Student: What is the target, and where does the antibody sit on it?

Tutor: It is ArsD, from the arsenical resistance operon of Escherichia coli. The site combines a helical surface with neighbouring loops, one rich in cysteine.

Student: The target sequence is: MKMLTVFDPAMCCSTGVCGSDVDQVLVNFSADVQWLKGRGVQIERYNLAHEPMSFVENEKAKAFLEASGAEGLPLLLLDGETVMAGRYPKRAELARWFGIPLEKVGLASTSCCGGKTSCC

The starting Fv is: VH: EVQLVQSGAEVKKPGSSVKVSCKASGGTFSNYSISWVRQAPGQGLEWMGGIIPVLKLLNYAQKFQGRVTITADESTSTAYMELSSLRSEDTAVYYCARWNLKYRPDDDSLPSWGQGTLVTVSS VL: NFMLTQPHSVSESPGKTVTISCTRSSGNIGGDDLYWYQQRPGSAPTTVIYRNDKRPSGVPDRFSGSIDSSSNSASLTISGLKTEDEADYYCQSEGPGPVELVFGGGTKLTVL

Tutor: We'll mark binder residues HC or LC for heavy or light chain, numbered sequentially along each; unmarked residues are ArsD's. All structures and shifts in binding here are computed, not measured.

Student: LC Asp32 hydrogen-bonds to ArsD's His50, and LC Gly95 grazes Ala49. With LC Asp32Phe/Gly95Ile, is binding tightened or loosened?

Tutor: Seemingly neither, as modelled, so the start remains our working design. The pose shifts: LC Phe32 lies against Met11, Cys12 and Ala49, while LC Ile95 finds no steady partner. HC Lys56 gains a salt bridge to Glu66, but the His50 bond and some packing disappear, so gains and losses may cancel.

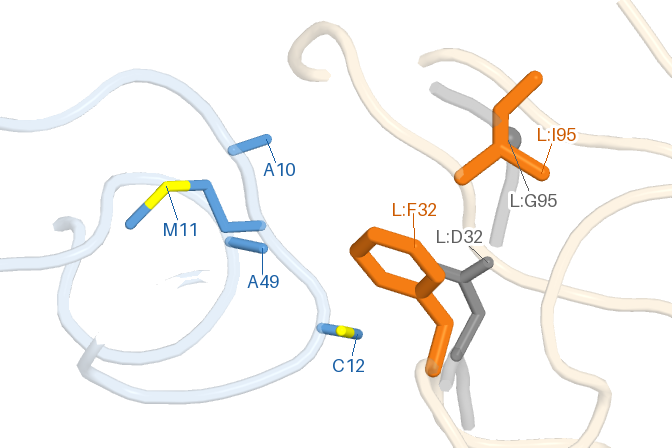
LC Asp32Phe/Gly95Ile near Met11, Cys12 and Ala49, with the old binder overlaid on the new pose, old side chains gray, new ones orange and target residues blue. The close-ups each come from a single predicted structure, whose polar contacts are dashed; the text follows the consensus of the predictions, so the two can differ.

Student: HC Val54 touches Val56; HC Leu55 touches Phe55, Val56, Lys62 and Leu65; LC Gly31 brushes Cys12 and His50. Is HC Val54Tyr/Leu55Val with LC Gly31Tyr a stronger binder or a weaker one?

Tutor: A weaker one, by prediction, and it is dropped. No reliable pose emerges. Shortening the leucine could uncover a hydrophobic patch, but either tyrosine might also interfere.

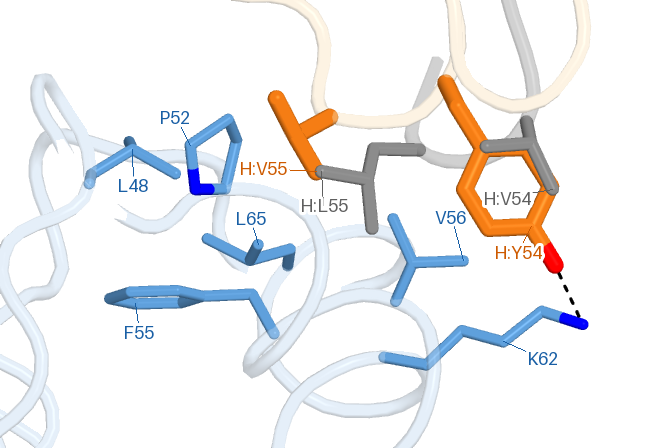
HC Val54Tyr/Leu55Val beside ArsD's Phe55, Val56, Lys62 and Leu65.

Student: HC Tyr103 has no steady contact. Tell me what HC Tyr103Arg does to affinity.

Tutor: It raises predicted affinity and enters the working design. The arginine only skims His50, while HC Lys56 forms a salt bridge with Glu66. Positive charge may suit a site bearing several glutamates.

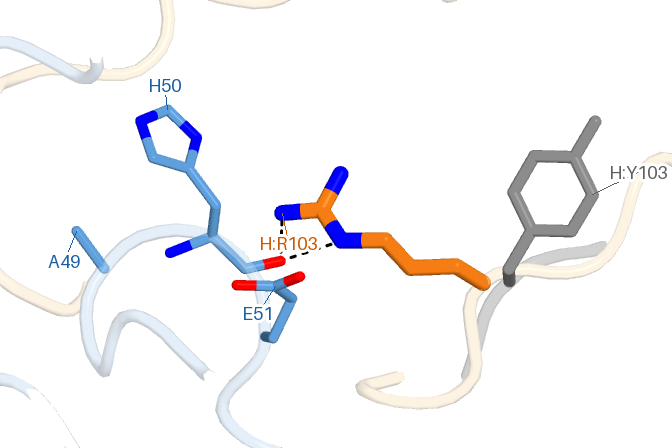
HC Tyr103Arg with ArsD's Ala49, His50 and Glu51.

Student: HC Leu57 sits against Leu48 in the starting complex. Suppose we introduce HC Leu57Met: what happens to binding?

Tutor: Computed binding decreases, so leucine stays. The pose is too uncertain to read, but a branched side chain may fit here better than flexible methionine.

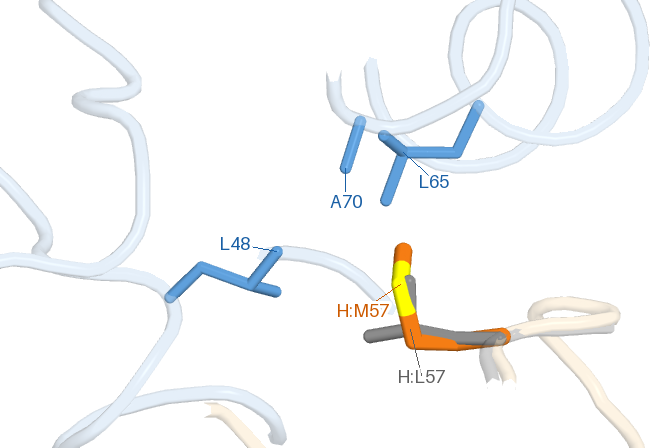
HC Leu57Met with ArsD's Leu48, Leu65 and Ala70.

Student: HC Val54 meets Val56, HC Lys56 pairs with Glu66, and HC Arg103 skims His50. Does HC Val54Tyr/Lys56Arg/Arg103Ile tighten or loosen binding?

Tutor: It loosens it greatly in the prediction, and we keep none of it. There is no dependable pose. Losing the charge at HC 103 or crowding HC 54 could matter, though neither is tested alone.

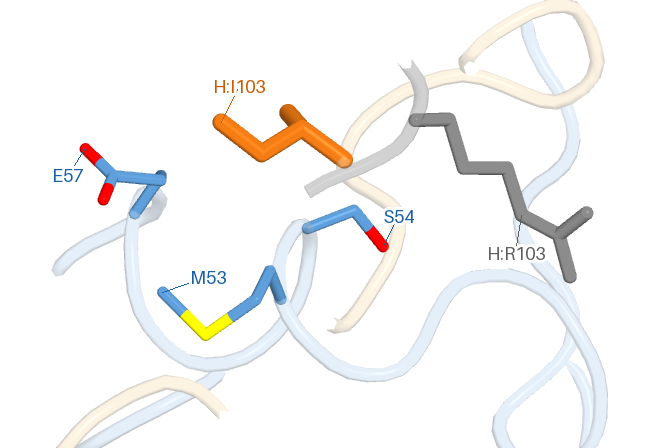
HC Arg103Ile near ArsD's Met53, Ser54 and Glu57, with the old binder overlaid on the new pose.

Student: HC Lys56Asn replaces the lysine paired with Glu66. Stronger or weaker than the working design?

Tutor: Neither; it is expected to bind about equally, and lysine stays. Asparagine makes no lasting contact, while LC Pro96 gains a backbone hydrogen bond to Met11. The salt bridge may be worth little, or that bond may compensate.

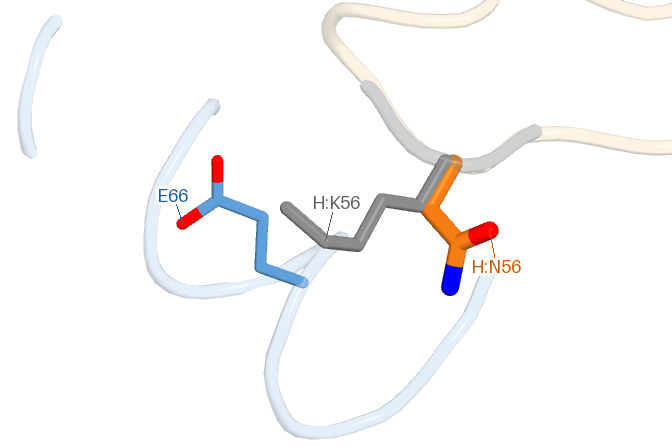
HC Lys56Asn with ArsD's Glu66.

Student: HC Asn31 rests on Met53, HC Leu55 on the patch around Phe55, and LC Pro98 on Ala10. What does HC Asn31Trp/Leu55Met with LC Pro98Lys do to affinity?

Tutor: It lowers predicted affinity, so we pass over it. No trustworthy pose shows why. Disturbing the leucine's fit is one possibility among the three changes.

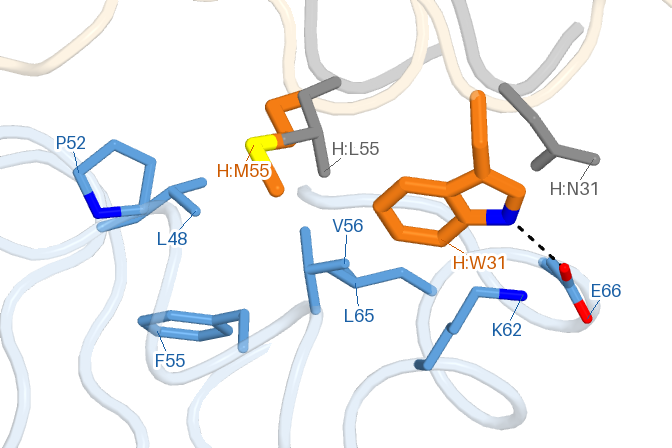
HC Asn31Trp/Leu55Met with ArsD's Pro52, Phe55, Val56 and Leu65, the old binder overlaid on the new pose.

Student: Back to the lysine facing Glu66. What happens to binding with HC Lys56Pro?

Tutor: Modelled binding decreases, and lysine stays again. The pose is uncertain. Since asparagine is tolerated, lost charge seems an insufficient explanation; proline restricts the backbone and may distort the loop carrying HC Leu55 and HC Leu57.

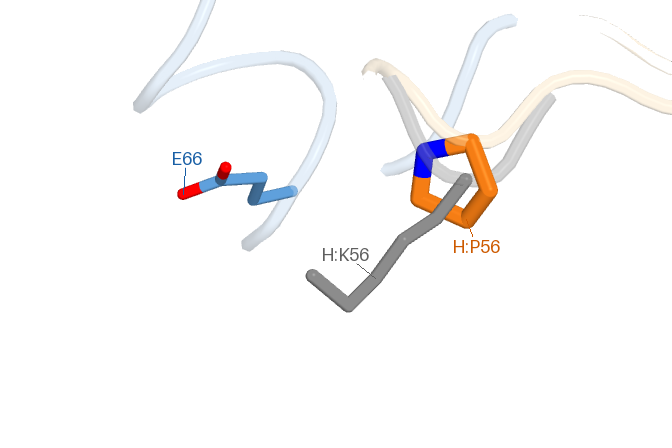
HC Lys56Pro with ArsD's Glu66.

Student: LC Gly95 has no stable contact in the working design. With LC Gly95Trp, is binding tightened or loosened?

Tutor: Neither, by the look of the prediction, so glycine remains. Tryptophan covers Ala10, Met11, Cys12 and Ala49, and HC Leu57 gains packing around Leu65. However, the Glu66 salt bridge goes, as does LC Pro98's contact with Ala10, perhaps offsetting those gains.

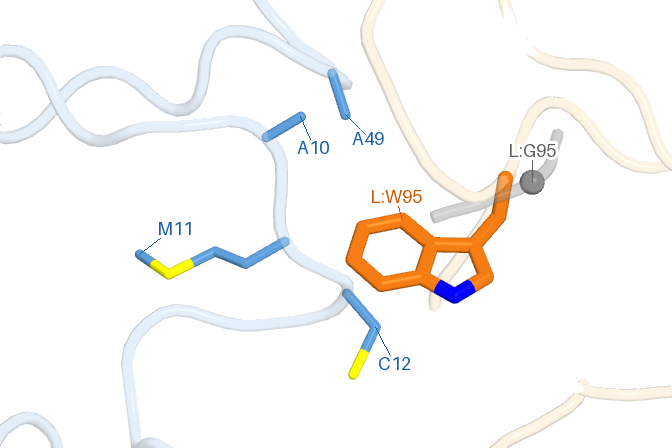
LC Gly95Trp with ArsD's Ala10, Met11, Cys12 and Ala49.

Student: HC Val54 leans on Val56. Does HC Val54Gln make a stronger binder or a weaker one?

Tutor: A stronger one, as computed, and it becomes the working design. Glutamine leans on Val56 too. Its polar tip might suit a partly exposed position, but the contacts don't explain the gain.

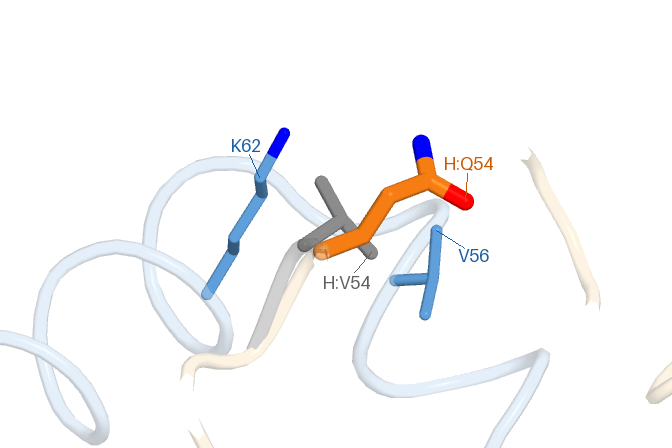
HC Val54Gln with ArsD's Val56 and Lys62.

Student: LC Asp32 bonds to His50, LC Pro96 now just brushes Ala10, Met11 and Ala49, and LC Pro98 touches Ala10. Tell me what LC Asp32Asn/Pro96Gly/Pro98Ile does to affinity.

Tutor: It raises the expected affinity, and all three carry forward. LC Asn32 keeps the His50 bond, LC Gly96 bonds backbone to backbone with Met11, and LC Ile98 settles against Leu48. Removing two prolines may let the loop fit better, though the credit belongs to the set.

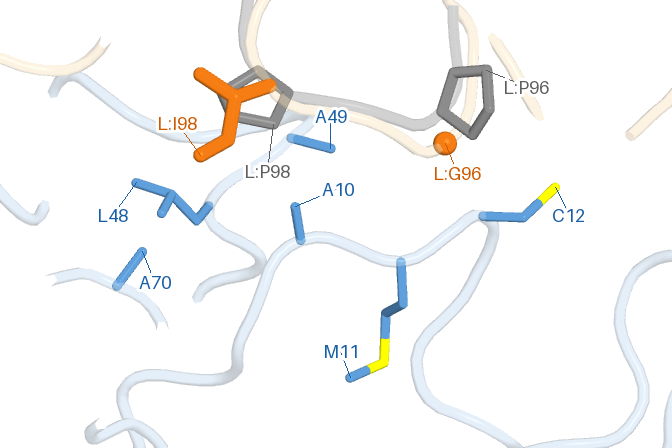
LC Pro96Gly/Pro98Ile with ArsD's Ala10, Met11 and Leu48.

Student: HC Lys102 lies against Met53, LC Gly27 grazes Gly19, and LC Asn32 bonds to His50. If we introduce HC Lys102Ile with LC Gly27Leu/Asn32Tyr, what happens?

Tutor: Predicted binding falls sharply, so the working design stands. HC Ile102 still meets Met53, LC Leu27 has no steady partner, and LC Tyr32 contacts Cys12 and His50 while hydrogen-bonding to the backbone of Cys12 and Cys13. These contacts don't account for so large a fall; losing the lysine's charge or the asparagine's His50 bond may contribute.

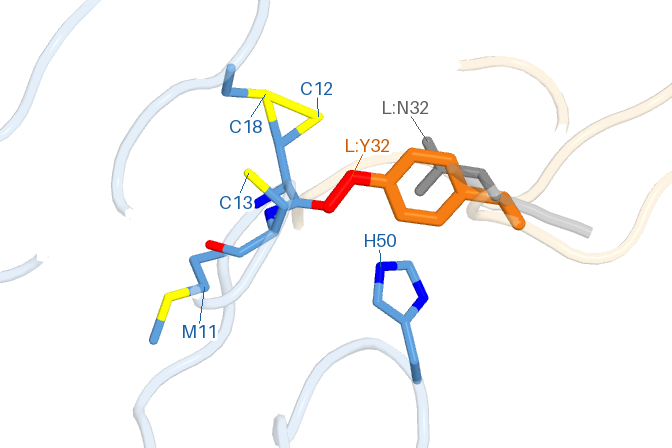
LC Asn32Tyr with ArsD's Cys12, Cys13 and His50.

Student: HC Asn31 touches Met53, HC Leu101 covers Pro52 and Met53, and LC Asn32 holds His50. Does HC Asn31Ile/Leu101Ser with LC Asn32Leu tighten or loosen binding?

Tutor: It loosens it, as modelled, and is set aside. In a shifted pose, HC Ile31 meets Met53 and Val56, HC Ser101 scarcely reaches Pro52 and Met53, and LC Leu32 touches Cys12 and His50 without hydrogen bonding. HC Leu55 trades Phe55 and Leu65 for Pro52. Lost hydrophobic packing and the missing His50 bond are both plausible causes.

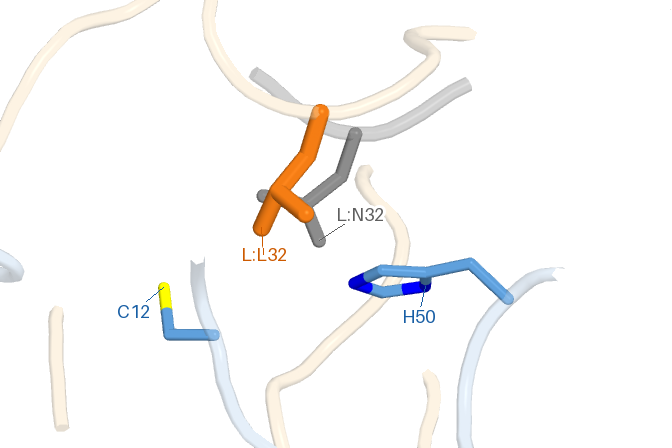
LC Asn32Leu with ArsD's Cys12 and His50.

Student: HC Asn31 rests on Met53, and HC Gln54 on Val56. Is HC Asn31Lys/Gln54Val stronger or weaker?

Tutor: Far stronger, by prediction, and both changes are kept. Each position retains its partner, but the pose shifts. HC Lys102 swaps packing against Met53 for a backbone hydrogen bond with it, and HC Arg103 gains a backbone hydrogen bond to Ser54 and a salt bridge to Glu57. Those bonds may explain the gain. Valine earlier trails glutamine, which hints at a role for the lysine, but the surroundings now differ and neither change is isolated.

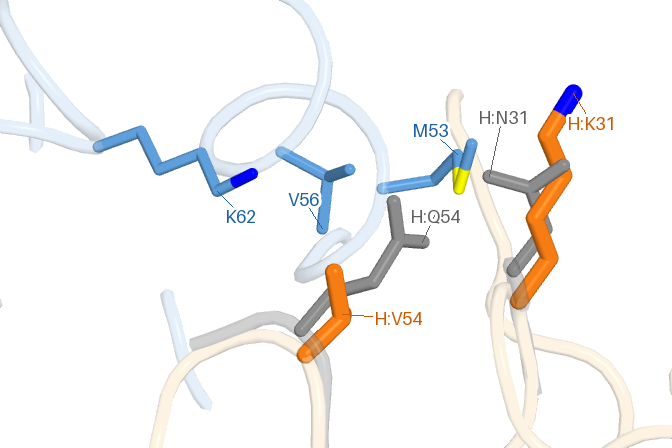
HC Asn31Lys/Gln54Val with ArsD's Met53, Val56 and Lys62.

Student: Which design comes out best overall?

Tutor: This one, predicted to bind far better than the start, with a confidently modelled interface. It carries HC Asn31Lys/Tyr103Arg and LC Asp32Asn/Pro96Gly/Pro98Ile: VH: EVQLVQSGAEVKKPGSSVKVSCKASGGTFSKYSISWVRQAPGQGLEWMGGIIPVLKLLNYAQKFQGRVTITADESTSTAYMELSSLRSEDTAVYYCARWNLKRRPDDDSLPSWGQGTLVTVSS VL: NFMLTQPHSVSESPGKTVTISCTRSSGNIGGNDLYWYQQRPGSAPTTVIYRNDKRPSGVPDRFSGSIDSSSNSASLTISGLKTEDEADYYCQSEGGGIVELVFGGGTKLTVL

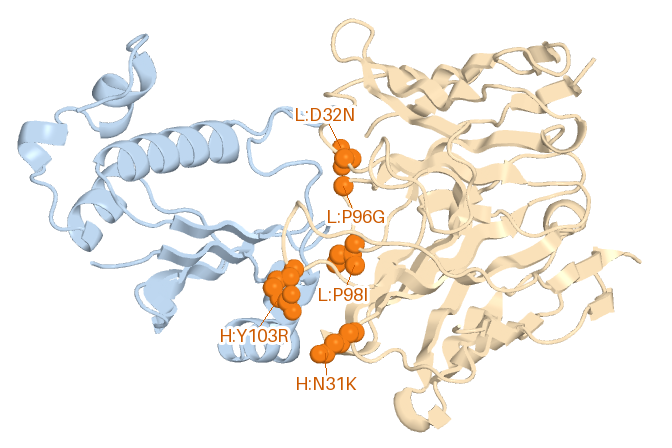
The whole final complex, with ArsD pale blue, the binder pale orange and side chains that differ from the start as orange spheres.

Student: So what does ArsD want from a binder?

Tutor: The predictions favor aliphatic side chains over its hydrophobic surface: HC Ile52 and HC Leu101 on Pro52, HC Leu55 on Phe55, Val56 and Leu65, and HC Leu57 and LC Ile98 on Leu48. HC 54 can meet Val56 with valine or glutamine, depending on context.

Around that core, they favor positive charge, with HC Arg103 reaching Glu57 and lysines at HC 31 and HC 102 beside Met53, although only the arginine is tested alone. At the target's loops, they favor compact, polar LC Asn32 bonding to His50 and Cys12, together with flexible LC Gly96 pairing with Met11's backbone.

They argue against proline at HC 56 and methionine at HC 57. Less certainly, because the changes come in groups, they discourage tyrosine at HC 54, replacing HC Leu55 or HC Leu101, and tyrosine or leucine at LC 32. Bulk at LC 95 brings no clear predicted benefit, even when it touches more of the target.